# Designing a minibinder for regulatory protein RecX

Target sequence: MPMKRRPGPDDPAKPKRSAYDKALGLLARREHSRKELKTKLRQGGYEGEETTDAIDRLGEQHYQDDDRFAEVLLRSRISQGYGPMRLRVELKSHGLADARIRELMDEAEVDWDASAAAQLRRRYGGAGTSDPAERNRRAQFLLRRGFAAATVRRVTHADVDEAADDIS

Starting binder: GLTKKQIKAIERYLKQMEFYAKKVKKLEKEFAKGKDKEYYQTQIDEAKIDYNVVKLNLNEELEEIKKQ

Here is the predicted structure of the unmutated complex.
Amino acid sequence: MPMKRRPGPDDPAKPKRSAYDKALGLLARREHSRKELKTKLRQGGYEGEETTDAIDRLGEQHYQDDDRFAEVLLRSRISQGYGPMRLRVELKSHGLADARIRELMDEAEVDWDASAAAQLRRRYGGAGTSDPAERNRRAQFLLRRGFAAATVRRVTHADVDEAADDIS
Amino acid sequence: GLTKKQIKAIERYLKQMEFYAKKVKKLEKEFAKGKDKEYYQTQIDEAKIDYNVVKLNLNEELEEIKKQ
């Protein structure tokens, strides 16, 4: 098989697609938020009006849908073991309103304590620990993955507000 | 008044936020150099998410304190 050449930006053998065709191609690979498409099209050199018109048209055609994007993102992050604080932050970064994020999170009906416990089993095995430094380490791991402090306290039995004894 | 435990938790969250804010600034300087822009944009986005997760945890801690 011959190796394909990578054409440059102005290669006359591969004319630049319209913003609509470019965005449609992106959506064919996966869901995108409106904000993601705006960013990618701007980076691709498309003018703001052409970008807005293309995204609006794709939304009217239901090829682009922020709610559908959010549902896919949410399921993906849950399966990767992320907590609800991470999901809220990430969905908000894509421009979803707080009320809509709350609805999506409620509809997901996730047992966050069970999810957090599963992450601990995956990372540290099934063995518990009485070492306060280890409990705190496990608590910080879950906090970084975006689990709520209350969930982390329940699942690790750590007082996440206390530093581990540095000397013992 | 805040307890010693609550002060320590708040200080930990603020220190983590400072860490991620500095990380974003450092990554933005690398991004501005123009090399590997997609990689650095991904790292910037992730660091901003990390910052905001810590901020949200801090805000939840402060709301719990208000309920006392």
């Amino acid at each position: 098989m011959p190796m394909k050449r990578r054409p440059g930006p102005d290669d006359p053998a591969k004319p630049k697609r319209s913003a609509y065709d470019k965005a449609l191609g992106l959506l064919a690979r996966r869901e995108h938020s409106r904000k993601e498409l705006k960013t990618k099209l701007r980076q691709g050199g498309y003018e703001g009006e052409e970008t807005t018109d293309a995204i609006d048209r794709l939304g009217e055609q239901h090829y682009q849908d922020d709610d559908r994007f959010a549902e896919v993102l949410l399921r993906s992050r849950i399966s990767q073991g992320y907590g609800p604080m991470r999901l809220r932050v990430e969905l908000k970064s894509h421009g979803l309103a707080d009320a809509r994020i709350r609805e999506l999170m409620d509809e997901a009906e996730v047992d966050w304590d069970a999810s957090a416990a599963a992450q601990l089993r995956r990372r540290y095995g099934g063995a518990g620990t009485s070492d306060p430094a280890e409990r705190n380490r496990r608590a910080q791991f879950l906090l970084r993955r975006g689990f709520a402090a209350a969930t982390v306290r329940r699942v690790t039995h750590a007082d996440v507000d206390e530093a581990a004894d540095d000397i013992s | 008044g805040l307890t010693k435990k609550q002060i320590k938790a708040i200080e930990r969250y603020l220190k983590q936020m400072e860490f991620y804010a500095k990380k974003v600034k450092k990554l933005e300087k690398e991004f501005a150099k123009g090399k590997d822009k997609e990689y650095y944009q991904t790292q910037i986005d992730e660091a901003k998410i990390d910052y905001n997760v810590v901020k949200l945890n801090l805000n939840e801690e402060l709301e719990e304190i208000k309920k006392q």

All structures and binding outcomes here are in silico predictions, not measurements.

## The binder's second helix

Q: What happens with tyrosine in place of Lys5, isoleucine in place of Glu46, leucine in place of Asn52 and glutamate in place of Leu56?

A: The calculation strongly disfavors this mutant, so the starting design remains the template, the best so far. The original residues meet RecX at Asp161 and Glu162, Arg86, Val89 and Met85, respectively. The mutant has no reliable pose, and no single edit can be blamed.

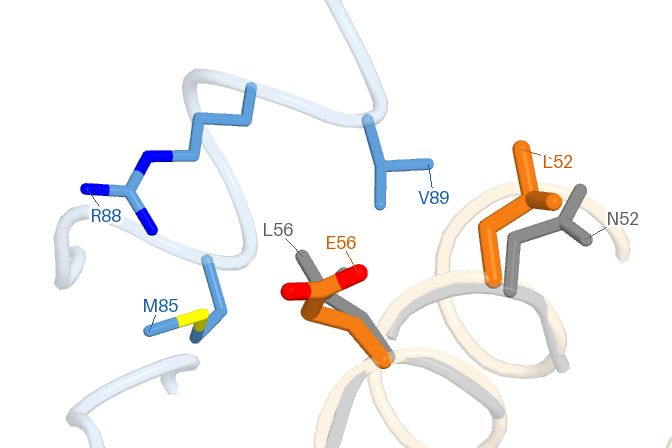
Glutamate in place of Leu56 and leucine in place of Asn52, overlaid on the earlier pose near RecX Met85, Arg88 and Val89, with old side chains gray, new ones orange and target residues blue. Here and below, any dashes link polar atoms that lie close in one sampled model; the text counts only contacts that most of the models share.

Q: How does lysine in place of Glu60 fare?

A: It underperforms badly in silico. Glu60 rests against RecX Met85 and forms a salt bridge with Arg88. Lysine reverses the charge beside that arginine, which may be why no convincing pose emerges.

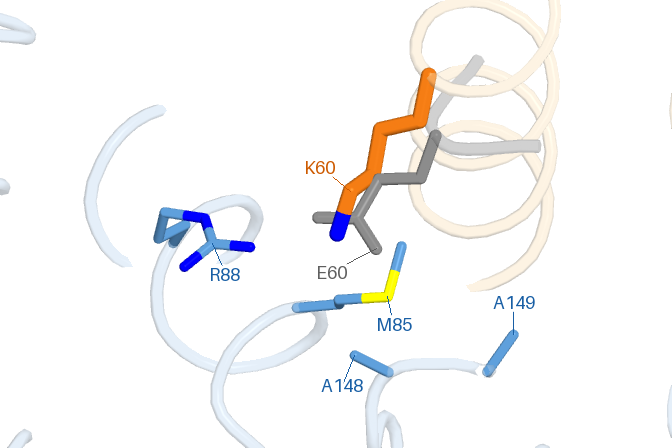
Lysine in place of Glu60, near RecX Met85 and Arg88.

Q: What about aspartate in place of Glu46?

A: The calculation shows no clear preference, and the template stays. Both acids form a salt bridge with RecX Arg86, so the shorter side chain seems to reach well enough.

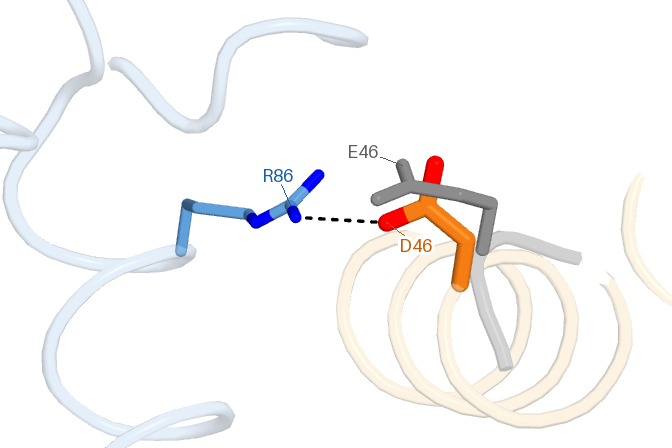
Aspartate in place of Glu46, with RecX Arg86.

Q: And tryptophan in place of Glu46?

A: This mutant is disfavored by the calculation. A bulky, neutral ring cannot make the salt bridge to RecX Arg86, and the pose becomes uncertain. Together with the aspartate result, this suggests that an acid suits the position.

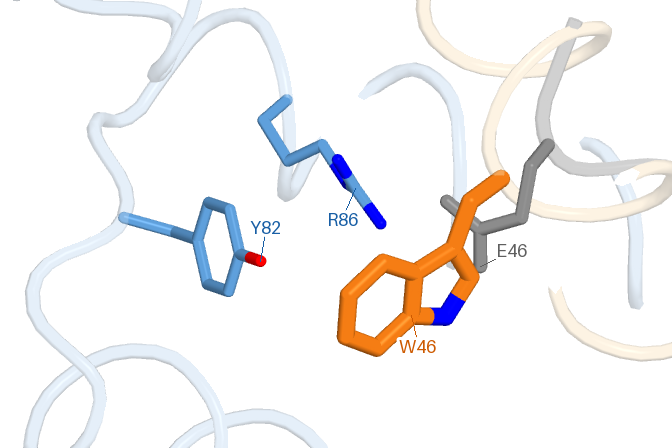
Tryptophan in place of Glu46, near RecX Tyr82 and Arg86.

Q: What does isoleucine in place of Asn52 do?

A: It underperforms by a wide margin in silico. Asn52 lies against RecX Val89, seemingly a good partner for isoleucine, yet the mutant finds no dependable pose. The contacts do not explain why.

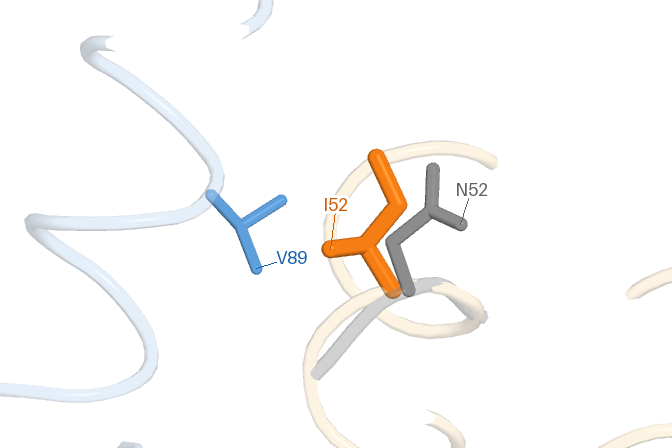
Isoleucine in place of Asn52, overlaid on the earlier pose beside RecX Val89.

## The first helix and the target's acidic tail

Q: What comes of phenylalanine in place of Lys5, with aspartate in place of Glu38?

A: The pair is favored by the calculation and becomes the template. Lys5 lies against RecX Asp161 and Glu162, while the phenylalanine ring rests on Glu162 alone. On the second helix, Asp38 grazes RecX Gln43, where Glu38 has no lasting contact. Either edit could account for the gain.

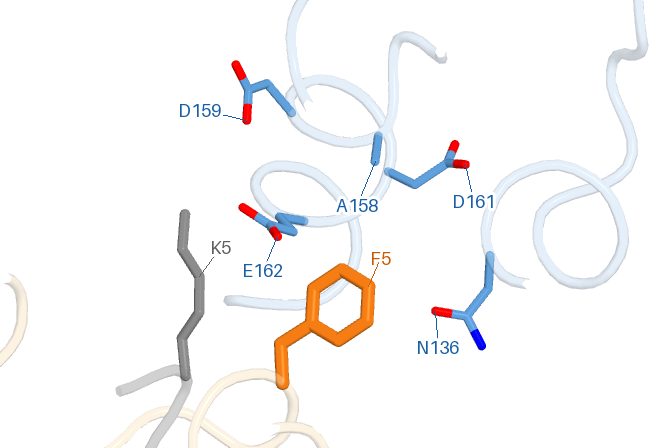
Phenylalanine in place of Lys5, near RecX Asp161 and Glu162.

Q: How about glutamate in place of Phe5, with lysine in place of Arg12?

A: This mutant falls far short of the template in silico. Phe5's contact with RecX Glu162 and Arg12's with Gln140 both vanish. The target's acidic tail may repel glutamate, though the two edits cannot be judged separately.

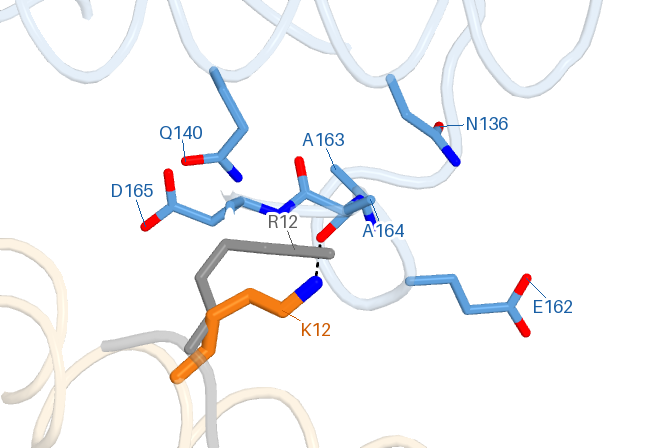
Lysine in place of Arg12, near RecX Asn136, Gln140 and Glu162.

## The middle of the second helix

Q: What is the effect of glutamine in place of Asn57?

A: It outperforms the template in silico and is carried forward. Asn57 only brushes RecX Met85, Leu143 and Phe147. Glutamine settles against Met85 and hydrogen-bonds to the backbone of Leu143 and Phe147, so its extra methylene probably brings the amide within reach.

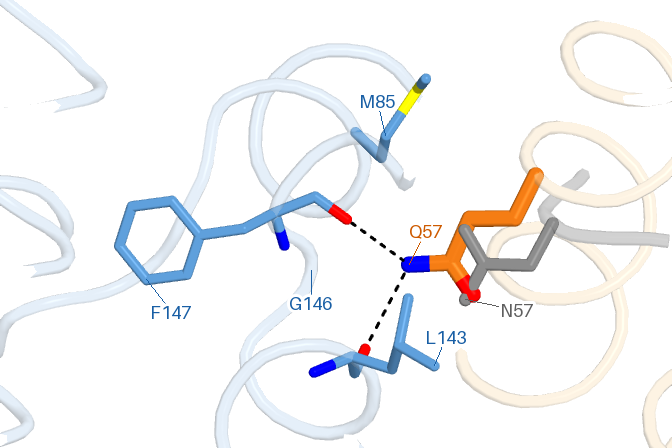
Glutamine in place of Asn57, with RecX Met85, Leu143 and Phe147.

Q: What follows from arginine in place of Asp50?

A: The calculation heavily disfavors it. Asp50 lightly touches RecX Arg86, whereas the mutant binder adopts a different pose, with Arg50 lying against RecX Tyr63 and hydrogen-bonding to it. Repulsion from Arg86 is a plausible cause.

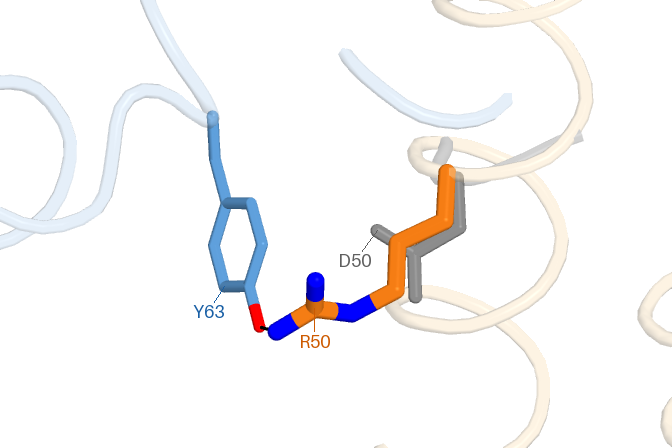
Arginine in place of Asp50 near RecX Tyr63, with the old binder overlaid on the new pose.

## Along the first helix

Q: How does isoleucine in place of Val24 compare?

A: The two are about level in silico, so valine stays. Neither side chain keeps contact with RecX, which probably explains why an added methyl group matters so little.

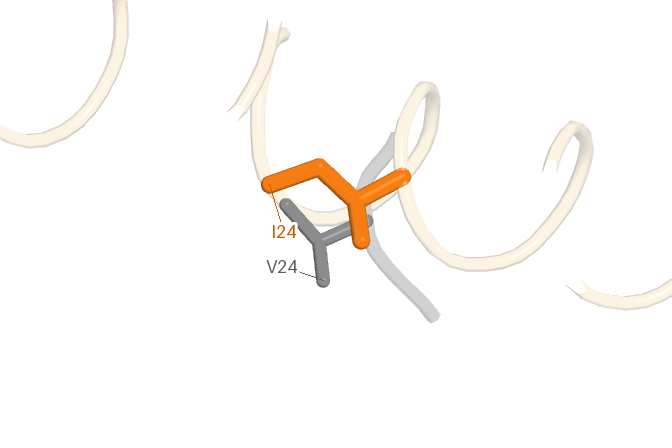
Isoleucine in place of Val24, with no target residue close enough to draw.

Q: And glutamine in place of Arg12?

A: Glutamine is favored by the calculation and joins the template. In the outgoing template, Arg12 hydrogen-bonds to RecX Gln140, which the smaller, neutral Gln12 only skims. The contacts offer no clear reason for the gain.

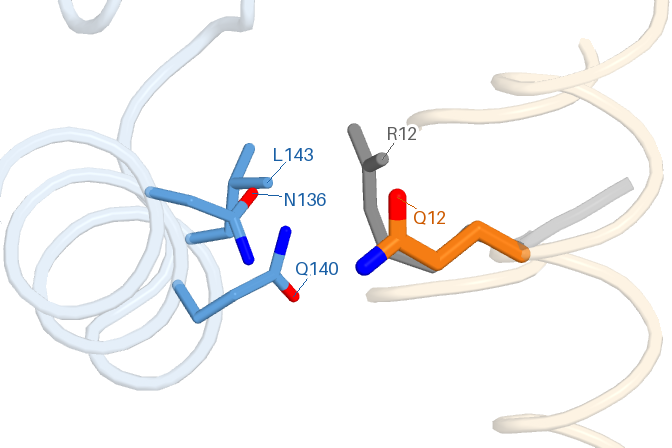
Glutamine in place of Arg12, near RecX Asn136, Gln140 and Leu143.

## Around the target's Met85 and Arg153

Q: What happens with arginine in place of Glu61?

A: The mutant underperforms in silico. Glu61 now only grazes RecX Ala149 and Arg153, while Arg61 forms a salt bridge with Asp161. The binder shifts, bringing its Ala9 against RecX Asp161 and pairing its Glu64 with RecX Arg153. However, Val53 leaves RecX Met85, and Gln57 loses its hydrogen bond to RecX Phe147. Those losses may outweigh the gains.

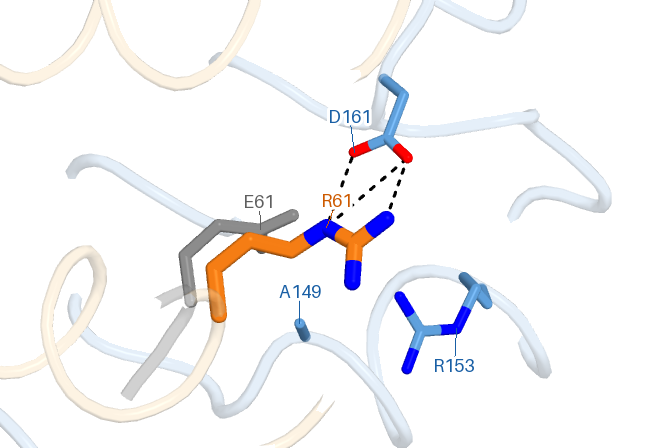
Arginine in place of Glu61, with RecX Ala149, Arg153 and Asp161.

Q: What about asparagine in place of Glu60?

A: It is strongly disfavored by the calculation. Glu60 sits against RecX Met85, which the shorter asparagine hardly reaches. Losing that contact and the negative charge may be costly in this template.

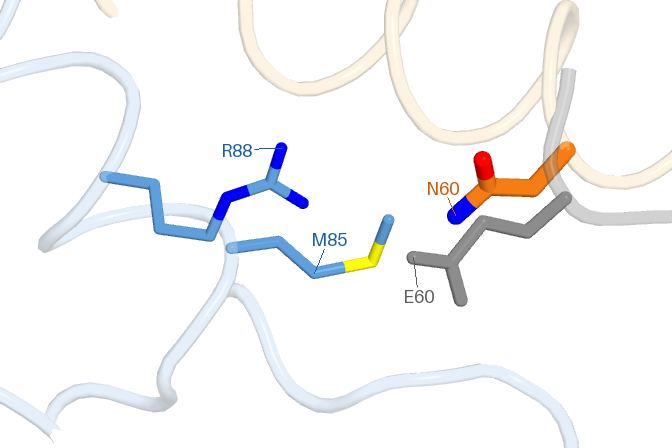
Asparagine in place of Glu60, near RecX Met85 and Arg88.

Q: How does tyrosine in place of Val53 do?

A: It underperforms severely in silico. Tyrosine keeps valine's contacts with RecX Met85, Arg86 and Val89, adds Arg144 and Gly146, and hydrogen-bonds to the Leu143 backbone. But the binder moves: its Gln41 leaves RecX Thr39 and Gln43, and its Asn52 leaves RecX Val89. The ring is probably too large to fit without displacing the helix.

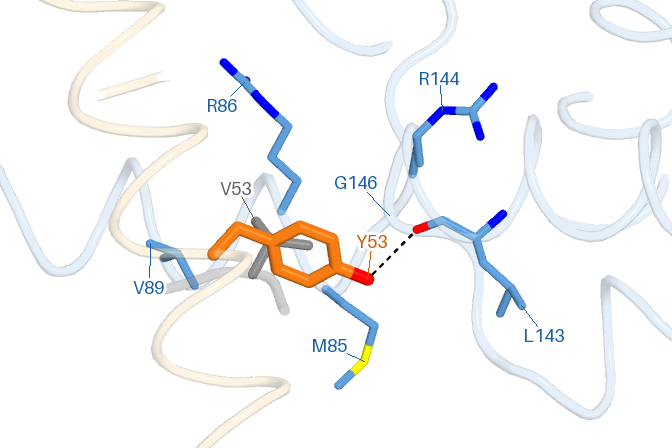
Tyrosine in place of Val53, among RecX Met85, Arg86, Val89, Leu143, Arg144 and Gly146.

Q: And glutamate in place of Val53?

A: The calculation disfavors this by a large margin and yields no trustworthy pose. Valine nestles against RecX Met85, Arg86 and Val89, where burying a charge is likely expensive despite the nearby arginine. Both replacements point to a small, nonpolar side chain here.

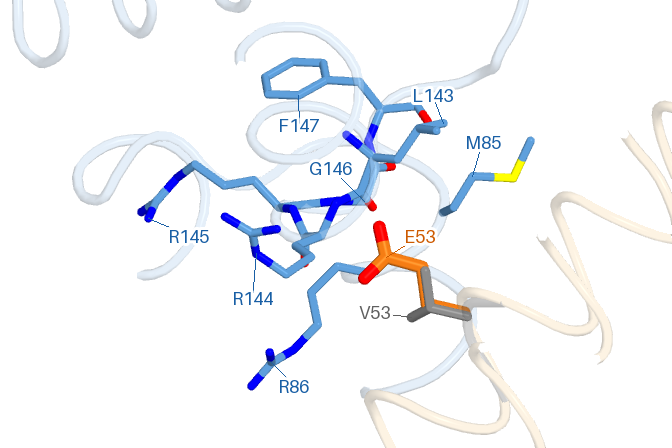
Glutamate in place of Val53, overlaid on the earlier pose near RecX Met85, Arg86 and Arg144.

## Across both helices

Q: What results from isoleucine in place of Lys4, with tryptophan in place of Glu60?

A: The pair underperforms greatly in silico. Position 4 trades a faint contact with RecX Asp166 for one with Asp165, and tryptophan rests on RecX Met85 as glutamate does. Both edits remove a charge, but these similar contacts leave the drop unexplained.

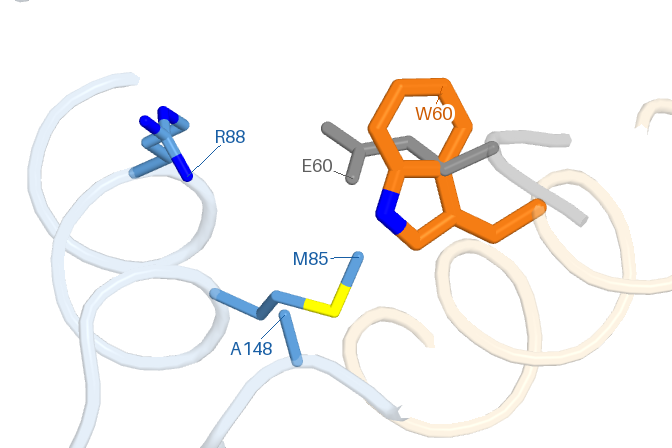
Tryptophan in place of Glu60, near RecX Met85, Arg88 and Ala148.

Q: What about aspartate in place of Thr42, glutamate in place of Lys48, asparagine in place of Glu60 and arginine in place of Glu61?

A: This mutant outperforms in silico, and all four edits enter the template. Thr42 has no stable partner, but Asp42 forms salt bridges with RecX Arg30 and Lys40, despite lying near Glu36. Position 48 stays clear of the target, and Asn60 only brushes RecX Met85. Arg61 pairs with RecX Glu162, though it sits near the like-charged Arg153.

Elsewhere, the binder's Phe5 gains contacts with RecX Asp161 and Asp165, while its Gln41, Asn52 and Val53 lose touch with RecX Gln43, Val89 and Met85, respectively. The edits at 60 and 61 are each disfavored alone, so context matters. The Asp42 bridges may compensate, but no mutant isolates them.

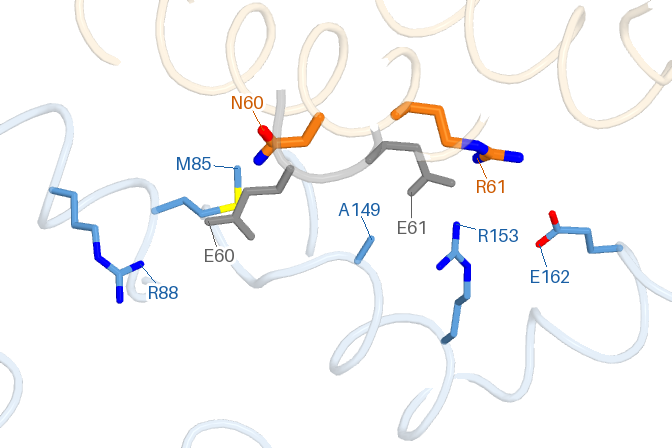
Arginine in place of Glu61 and asparagine in place of Glu60, near RecX Met85, Arg88, Arg153 and Glu162.

Q: What happens with serine in place of Lys4, methionine in place of Phe5, tyrosine in place of Asp42 and valine in place of Ile49?

A: The calculation strongly disfavors the set. Positions 4 and 5 let go of the target's acidic tail, including their backbone hydrogen bonds to Asp165, and Tyr42 makes neither of aspartate's salt bridges. The smaller Val49 keeps RecX Arg86 and Glu90 but misses Val89. The binder's Gln12, Gln16 and Asp38 also lose contacts, while its Glu46 gains a bridge to RecX Arg86, close to the like-charged Glu90. The losses are too widespread to pin on one edit.

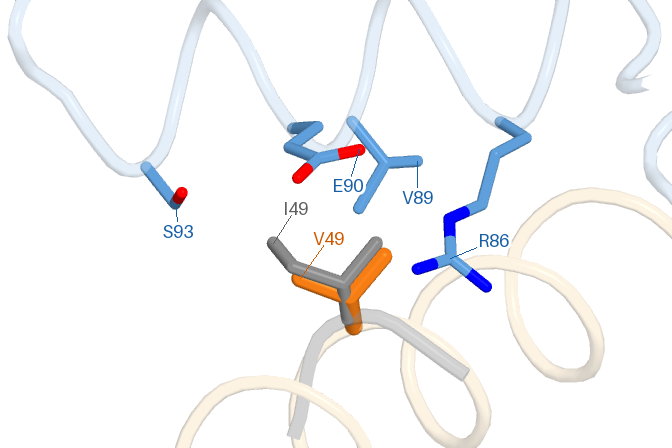
Valine in place of Ile49, near RecX Arg86, Val89, Glu90 and Ser93.

## What RecX wants from a binder

The best design carries Phe5, Gln12, Asp38, Asp42, Glu48, Gln57, Asn60 and Arg61. It far outperforms the starting binder in silico, with a confidently predicted interface.

Final binder: GLTKFQIKAIEQYLKQMEFYAKKVKKLEKEFAKGKDKDYYQDQIDEAEIDYNVVKLQLNNRLEEIKKQ

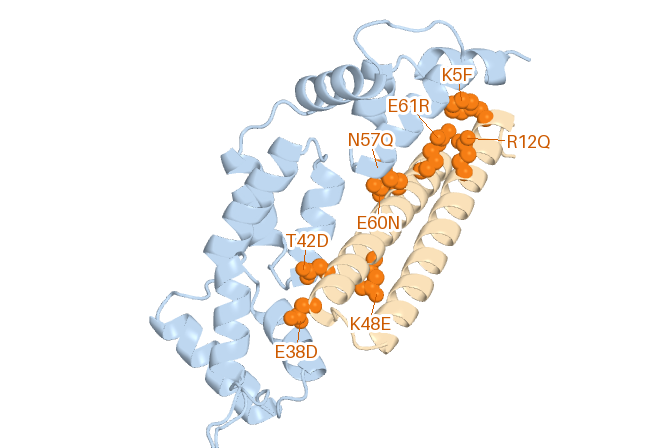
The final complex, with RecX pale blue, the binder pale orange and side chains that differ from the start as orange spheres.

At the center, the predictions favor nonpolar side chains on the target's Met85, Arg86 and Val89 patch: the binder's Ile49, Leu56 and a compact Val53. Beside them, Gln57 supplies an amide long enough to reach the backbone of RecX Leu143 and Phe147. On the first helix, Gln12 is preferred over arginine opposite RecX Gln140.

Around this center, the favored design sets acids against the target's basic residues: Asp38 with RecX Lys22, Asp42 with Arg30 and Lys40, Asp50 with Arg86, and Glu64 with Arg153. Either acid serves at position 46. The binder's Phe5 and Arg61 meet the acidic tail, although their support, like that for Asp38 and Asp42, comes only from combined edits.

The predictions argue against a bulky ring or an acid at binder position 53, arginine at 50, tryptophan at 46, isoleucine at 52 and lysine at 60. They favor Asn60 and Arg61 only as part of a larger set of edits, and they do not reward extra local contacts that pull the rest of the binder out of place.